The site on the tellurite resistance protein TerB poses a problem of mixed chemistry. Its helices present aromatic and aliphatic side chains among charged ones, and a short loop offers backbone groups for hydrogen bonding. A binder has to cover the greasy parts without leaving polar groups buried and unpaired. The candidate here is a helical minibinder of 93 residues. All the structures and outcomes described are computed predictions, and none has been measured.

Target sequence: MERLKRLAKGALSQSELEVIKRVFDLATTQSWFDDAEYSREGFAVALIDLFRCGIVNPTQLEKIALFWALSDFSQTMSSTQRAKLRSLYGGCEIEREVSC

Starting binder: PPLPKLSIEEQARMSLSELVAIIEERMRARGLLTPATVRRLAMLAVLLRLYDASRSIDTWIAYYLIYLERQRRRGADEVDQAEVDRLAERARR

Co-folded model of the target and the binder:
């Protein structure tokens, strides 16, 4: 919470910061989220920016934040992390059907 | 200065695609559109098209991962709209 408050530079209320904190915790506890591959502080700044652009509904922010994090990971992911995500979410049949 | 806020209730009635369009407009107005941010918004639009075509979170993530792996193998850093269209069509099945 205090780290998010500092990153927001006093631009957000306590209730707004609590929404961002909830979304941050949801995304960073995902099994595919890897601190070695993705900066928590950079993600927190991105969430603050998204919220300040007007995305304040917690459910919508949650979905967009997960997409934002997945987009970052895909650009810097190791082969091990890609295999882990494929194992968790990808089906061999789906990959076969679209690989042509 | 902070951008005008949409109410929580207004956002609940909006699609994710509509919200992403608002994000892009407001980031442009704040001078936050870097080349990296533009690419992220384009990828978000890909995700949303695959999400809209899919009936489950797992299917949507699987098609997104397939798209990313194909783009990585090609060394492409631009959105391939034809590939997104093919994957979205298959996801609708």
């Amino acid at each position: 919470m205090e780290r998010l408050k500092r990153l927001a530079k006093g631009a957000l209320s306590q209730s707004e910061l609590e929404v961002i904190k909830r979304v941050f915790d949801l995304a960073t506890t995902q099994s595919w989220f890897d601190d070695a591959e993705y900066s928590r502080e950079g993600f927190a700044v991105a969430l603050i920016d998204l919220f300040r652009c007007g995305i304040v509904n917690p459910t919508q922010l949650e979905k967009i934040a997960l997409f934002w994090a997945l987009s970052d990971f895909s650009q810097t992911m190791s082969s091990t992390q890609r295999a882990k995500l494929r194992s968790l979410y990808g089906g061999c049949e789906i990959e076969r059907e679209v690989s042509c | 200065p902070p951008l005008p806020k949409l109410s929580i209730e207004e956002q609940a009635r909006m699609s994710l695609s509509e919200l992403v369009a608002i994000i892009e407009e407001r980031m442009r107005a704040r001078g936050l559109l870097t080349p990296a941010t533009v690419r992220r918004l384009a990828m978000l639009a890909v995700l949303l098209r695959l999400y809209d075509a899919s009936r489950s979170i797992d299917t949507w993530i699987a098609y997104y991962l397939i798209y990313l792996e194909r783009q990585r193998r090609r060394g492409a850093d631009e959105v391939d709209q034809a590939e997104v269209d093919r994957l979205a069509e298959r996801a609708r099945r």

Each trial mutates the running best, initially the starting binder, which has no reliably modelled position on TerB.

## Trial 1: Position 90

Arg90→Glu leaves predicted binding about the same and is not kept. The mutation reverses a charge in binder helix 5, but the glutamate finds no consistent partner on the target. With the starting pose uncertain, there is no arginine contact to compare it with.

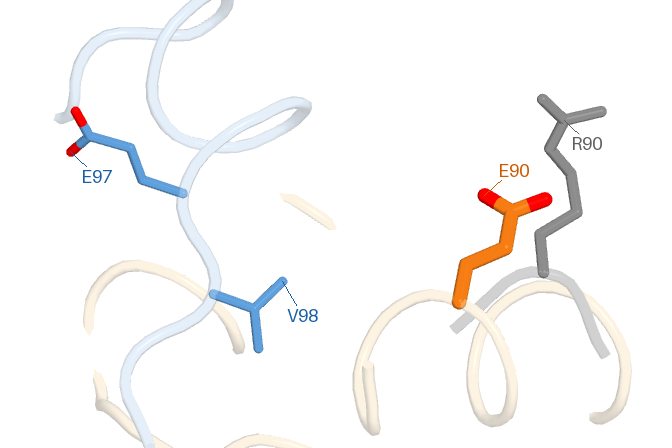
Arg90→Glu near target Glu97 and Val98, with the old side chain gray, the new one orange and target residues blue, as in all close-ups. These views use one predicted model apiece and draw its polar contacts as dashes; the text counts only contacts that most of the models share.

## Trial 2: Positions 64 and 93

Tyr64→Gln + Arg93→Ala makes no appreciable difference to the prediction. The binder gives up a ring in helix 4 and a charged side chain at its tail. Neither version docks convincingly, so there are no contacts to interpret, and the start remains the running best.

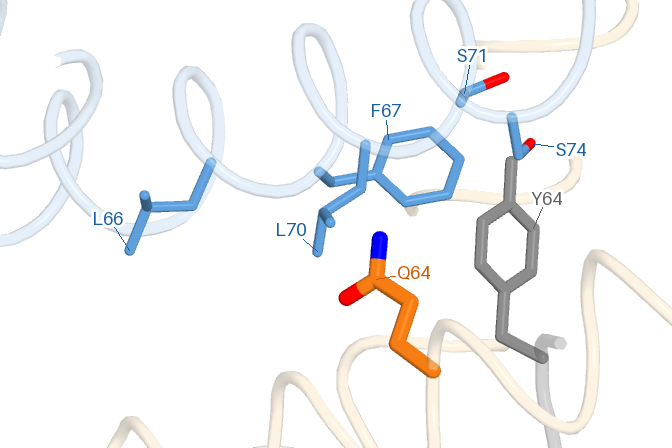
Tyr64→Gln with target Leu66, Phe67, Leu70, Ser71 and Ser74.

## Trial 3: Positions 40, 65 and 66

With Arg40→Lys + Leu65→Ala + Ile66→Val, predicted binding is again level. These mutations preserve a positive charge in helix 3 and trim neighbouring hydrophobic residues in helix 4. The binder's placement stays unresolved, so the trial says little about these positions, and nothing is carried forward.

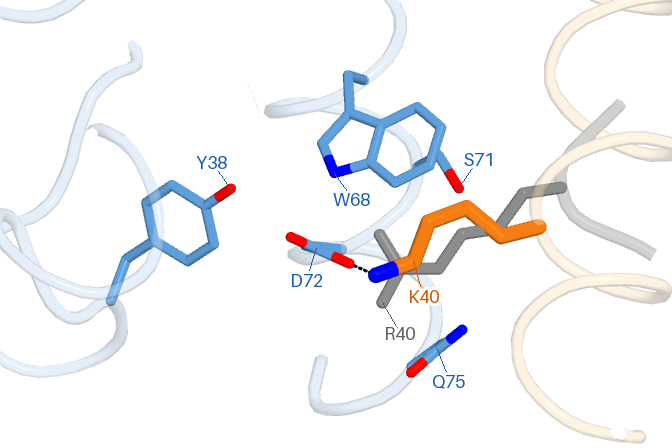
Arg40→Lys with target Trp68, Ser71, Asp72 and Gln75.

## Trial 4: Positions 51 and 60

Tyr51→Val + Trp60→Ala gives a large predicted gain and becomes the running best. The binder now takes a defined pose, in which Val51 of helix 3 rests against target Phe67, while Ala60 of helix 4 has no lasting contact with TerB.

Both mutations remove bulk, so relief of crowding is a plausible explanation: a large ring can keep helices from settling against each other or against a partner. This trial cannot separate their contributions.

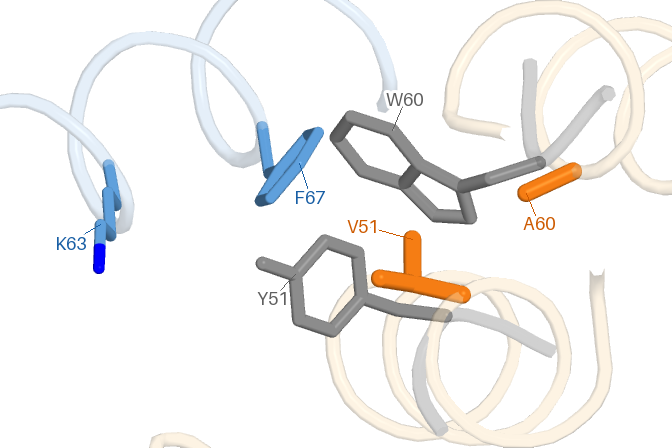
Tyr51→Val + Trp60→Ala with target Lys63 and Phe67.

## Trial 5: Positions 27, 44 and 72

Met27→Leu + Leu44→Pro + Arg72→Met is predicted to bind worse and is dropped. In helix 3, Leu44 lies against target Phe67 and Trp68, whereas proline only grazes Ser71. In helix 2, Leu27 keeps methionine's contact with target Cys53 but loses Asp49. Met72 in helix 4 still touches target Arg82, without the former like-charge pairing.

Binder Leu19 and Ile23 also leave target Ile64. Proline is the natural suspect, since it disrupts helical hydrogen bonding and here abandons the aromatic patch, but it is not tested alone.

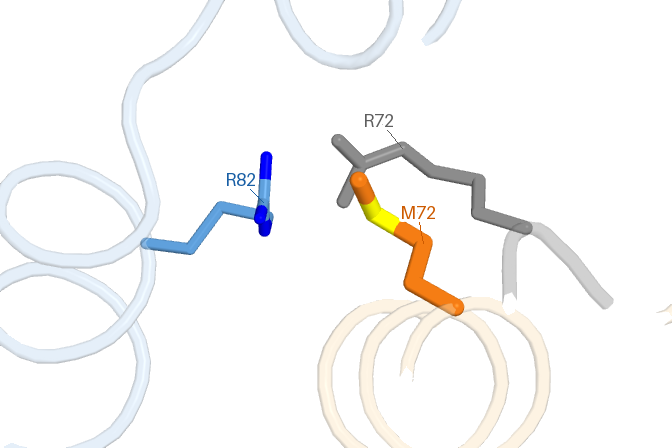
Arg72→Met beside target Arg82.

## Trial 6: Positions 16 and 65

Leu16→Gln + Leu65→Val is neutral in the prediction and is not retained. Leu16 of helix 2 touches target Lys63, Ile64 and Phe67, and glutamine holds none of these. Hydrogen bonds from the binder's N-terminal segment to target Val56, Asn57 and Gln60 go too.

Val65 still meets target Leu85 and Arg86, as leucine does. New contacts, including binder Met27 with target Trp68, may offset the losses.

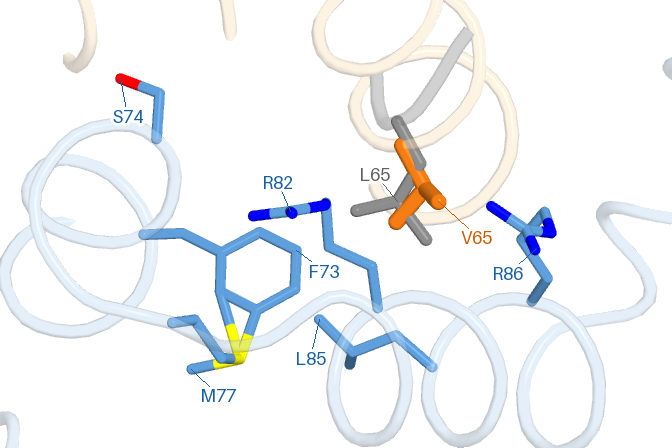
Leu65→Val with target Arg82, Leu85, Arg86 and their neighbours.

## Trial 7: Positions 11 and 26

Gln11→Met + Arg26→Thr brings a predicted loss, so the running best stands. Gln11 in helix 1 hydrogen-bonds to the target loop backbone at Gly54, Val56 and Asn57. Methionine lacks the amide for this and simply leans on target Gln60. Thr26 in helix 2 touches target Cys53 but loses arginine's hydrogen bond to its backbone.

The binder's own backbone bonds to target Asn57 and Gln60 also disappear, though trial 6 tolerates that. The more extensive loss of hydrogen bonding here probably matters, with neither mutation singled out.

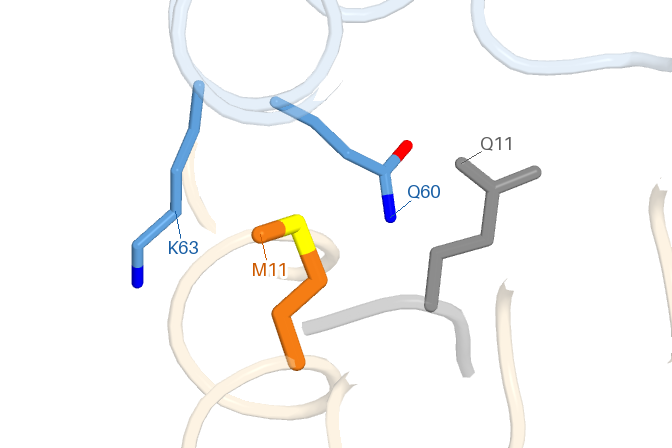
Gln11→Met with target Gln60 and Lys63, the old binder superimposed on the new pose.

## Trial 8: Positions 58 and 90

Asp58→Ser + Arg90→Leu produces no clear predicted change and is set aside. Serine, like aspartate, sits against target Tyr89 from helix 4. Leu90 keeps contact with target Val98 but cannot make arginine's hydrogen bond to the Glu97 backbone. Neither binder charge appears essential.

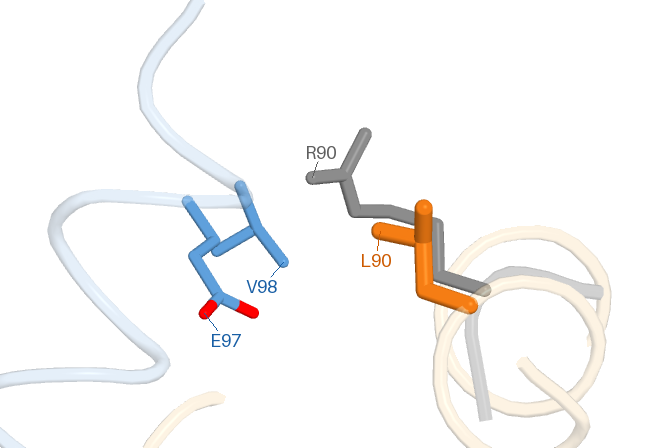
Arg90→Leu beside target Glu97 and Val98.

## Trial 9: Position 87

The prediction holds steady with Leu87→Met, and leucine stays. Leu87 in helix 5 touches target Val98, while the more flexible methionine makes no persistent contact. That this costs nothing evident suggests the contact is peripheral.

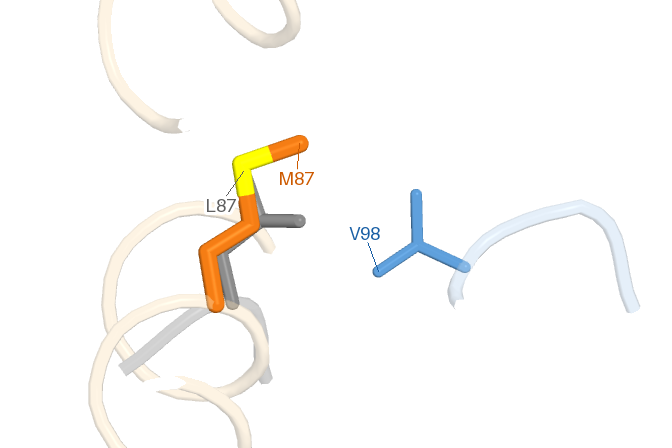
Leu87→Met near target Val98.

## Trial 10: Position 39

Arg39→Thr is predicted to bind about as well as the running best and does not replace it. Arginine reaches from helix 3 to hydrogen-bond with target Gln75, which the shorter threonine only brushes. Binder Leu68 meanwhile shifts from target Gln75 to Arg82. The lost bond may be worth little because water can satisfy the same groups.

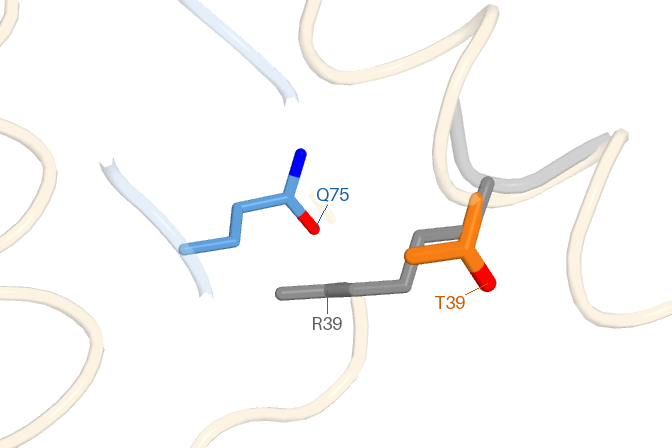
Arg39→Thr beside target Gln75.

## Trial 11: Position 90

Arg90→Met yields neither a predicted gain nor a loss, so arginine remains. Like leucine in trial 8, methionine stays against target Val98 and forfeits the bond to the Glu97 backbone. Together the results suggest that this hydrogen bond is dispensable.

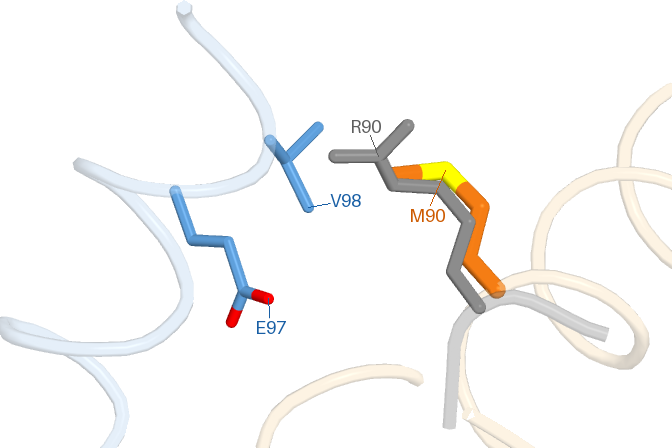
Arg90→Met with target Glu97 and Val98.

## Trial 12: Position 48

Leu48→Ala is predicted to bind better and is carried forward. Leucine in helix 3 touches target Phe67, yet alanine has no regular contact with TerB. Elsewhere, binder Ile8 gains target Val56, Met27 gains Trp68 and Ile57 gains Lys63, while binder Tyr64 loses a hydrogen bond to the target's Ser71 backbone.

As a lone mutation, this one earns the credit. The smaller, helix-favoring alanine perhaps lets the surrounding side chains seat more closely. A residue can touch the target and still be in the way.

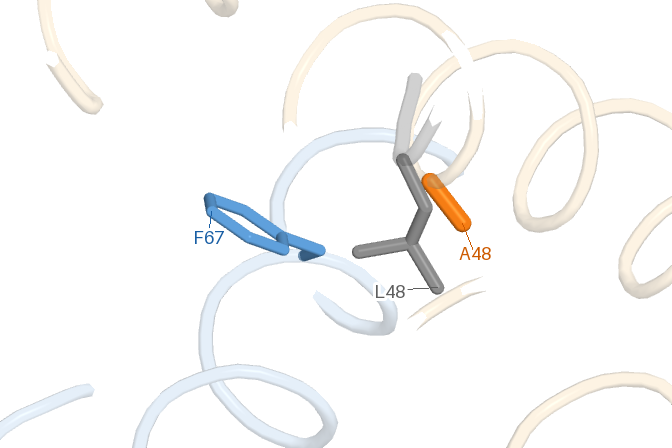
Leu48→Ala near target Phe67.

## Trial 13: Position 57

Ile57→Leu leaves the prediction essentially unchanged and is not adopted. Both isomers reach target Phe67 from helix 4, although leucine misses Lys63. Hydrophobic contact with the ring seems to tolerate either branching pattern.

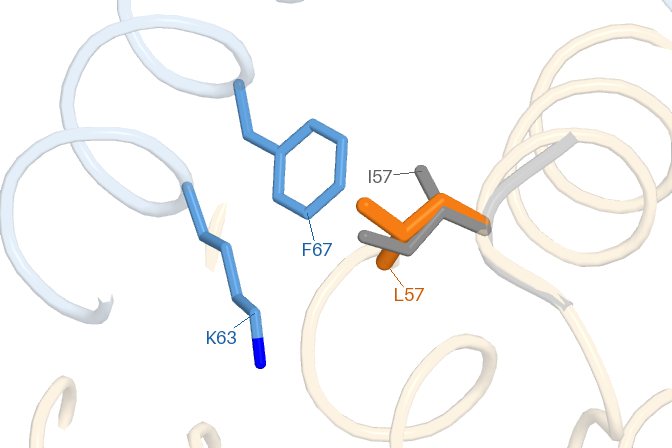
Ile57→Leu with target Lys63 and Phe67.

## Trial 14: Positions 27, 51 and 69

Met27→Phe + Val51→Tyr + Glu69→Asp delivers a predicted gain, and all three enter the running best. Phe27 retains methionine's contacts with target Leu50, Cys53 and Trp68 and adds Asp49. Tyr51 keeps target Phe67 and also lies along Lys63, hydrogen-bonding to it. In helix 4, the shorter Asp69 preserves the salt bridge to target Arg82 but gives up the one to Arg86.

Broader coverage by the rings may explain the gain, although no mutation is isolated. Tyr51 is the starting residue, so its return hints that removing Trp60 matters more in trial 4, or that Ala48 now leaves room for tyrosine.

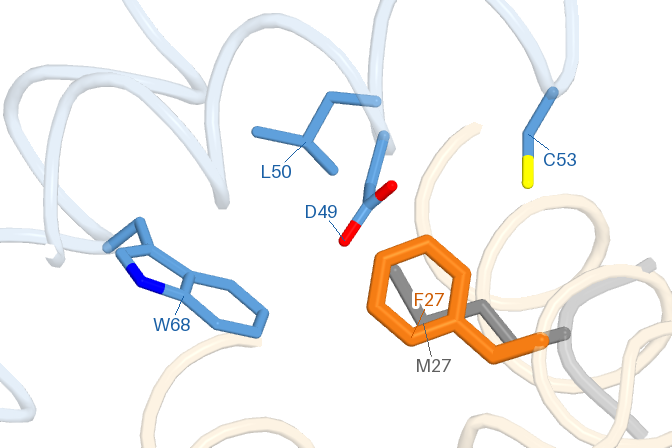
Met27→Phe with target Asp49, Leu50, Cys53 and Trp68.

## Trial 15: Position 40

On its own, Arg40→Lys has no notable predicted effect, and arginine is kept. Either side chain lies against target Trp68 and forms a salt bridge with Asp72. A positive charge on a long aliphatic stem appears sufficient.

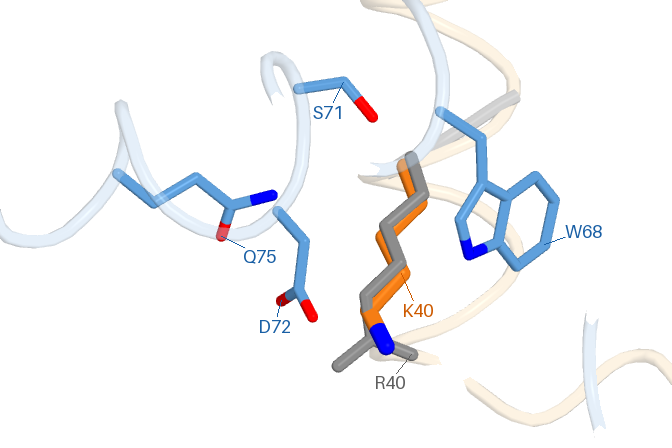
Arg40→Lys among target Trp68, Ser71, Asp72 and Gln75.

## Trial 16: Positions 47, 61 and 62

Leu47→Val + Ile61→Trp + Ala62→Leu causes a large predicted loss and is discarded. In helix 3, Val47 retains target Phe67 but no longer reaches Leu70. In helix 4, Trp61 keeps target Leu70 and Tyr89 while exchanging Phe67 for Leu85, and residue 62 moves from target Tyr89 to Ile94.

Target Arg82 also loses binder Leu68 and its salt bridge with Asp69. Added bulk may lever helix 4 out of position as valine thins the adjacent packing, but the blame cannot be divided.

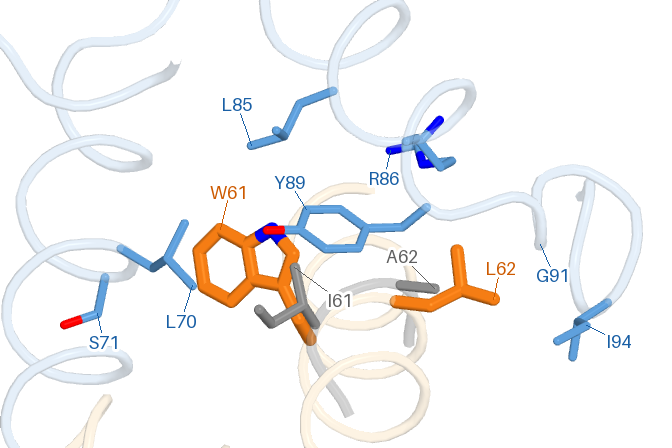
Ile61→Trp + Ala62→Leu with target Leu70, Leu85, Tyr89, Ile94 and nearby residues.

## Trial 17: Position 8

Ile8→Leu ties with the running best in predicted binding and is not taken up. Both residues touch target Val56 and Asn57 from helix 1. The hydrogen bond to Asn57 survives too, understandably, since it uses the binder's backbone. Binder Arg72 loses contacts with target Gln75 at no apparent cost.

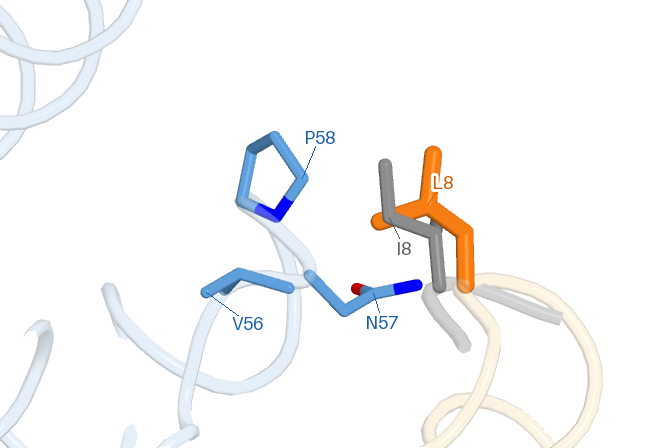
Ile8→Leu beside target Val56, Asn57 and Pro58.

## Trial 18: Position 44

With Leu44→Phe, the design is predicted to bind worse, so leucine stays. Phenylalanine keeps target Phe67 and Trp68 and even adds Ile64. However, binder Leu19 parts from target Ile55, Ile57 from Phe67 and Leu68 from Arg82. Such scattered losses suggest that the ring acts as a wedge, gaining local contact at the expense of the overall fit.

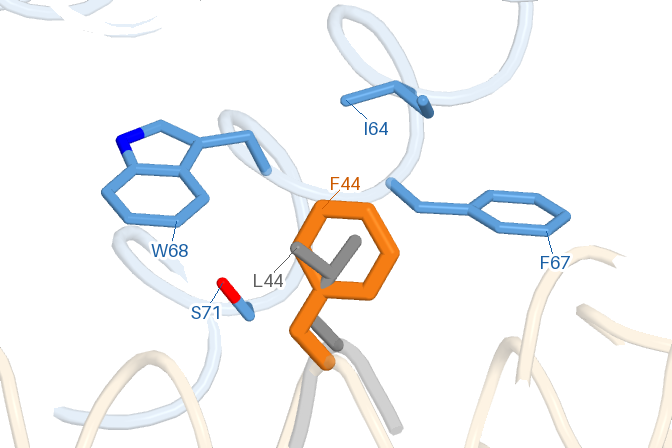
Leu44→Phe with target Ile64, Phe67, Trp68 and Ser71.

## The resulting design

The best design overall is that of trial 14, which differs from the start by Met27→Phe + Leu48→Ala + Trp60→Ala + Glu69→Asp. It is predicted to bind far better than the start, with a confidently modelled interface.

Final binder: PPLPKLSIEEQARMSLSELVAIIEERFRARGLLTPATVRRLAMLAVLARLYDASRSIDTAIAYYLIYLDRQRRRGADEVDQAEVDRLAERARR

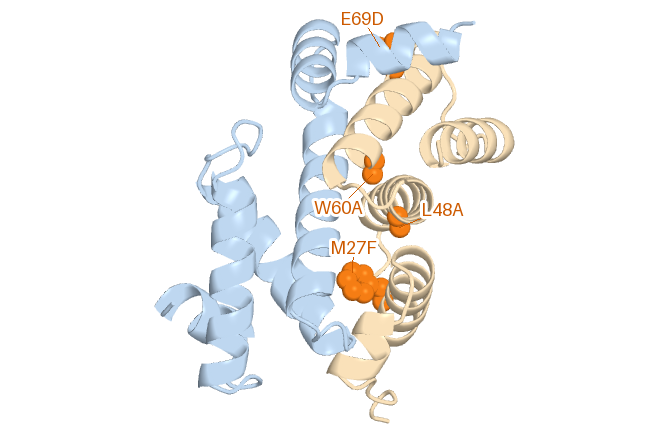
The whole final complex, with TerB pale blue, the binder pale orange and side chains that differ from the start as orange spheres.

## What TerB wants from a binder

The predictions favor a closely fitted hydrophobic face over target Phe67, Trp68, Leu70 and Tyr89. Medium aliphatic side chains supply its centre, at binder Leu44, Leu47 and Ile61, with isoleucine or leucine at 57. The best design flanks these with rings at 27 and 51 and keeps 48 and 60 small.

Around that face, the favored designs pair binder Gln11 and Arg26 with the target backbone from Cys53 to Asn57. They also put a basic residue at 40 opposite target Asp72 and an acidic one at 69 opposite target Arg82. Binder positions 39, 87 and 90 appear permissive.

The predictions argue against an aromatic ring at 44. On the less certain evidence of combined mutations, they also discourage proline there, removing the hydrogen-bonding groups of Gln11 and Arg26, and enlarging 61 and 62 while shortening 47.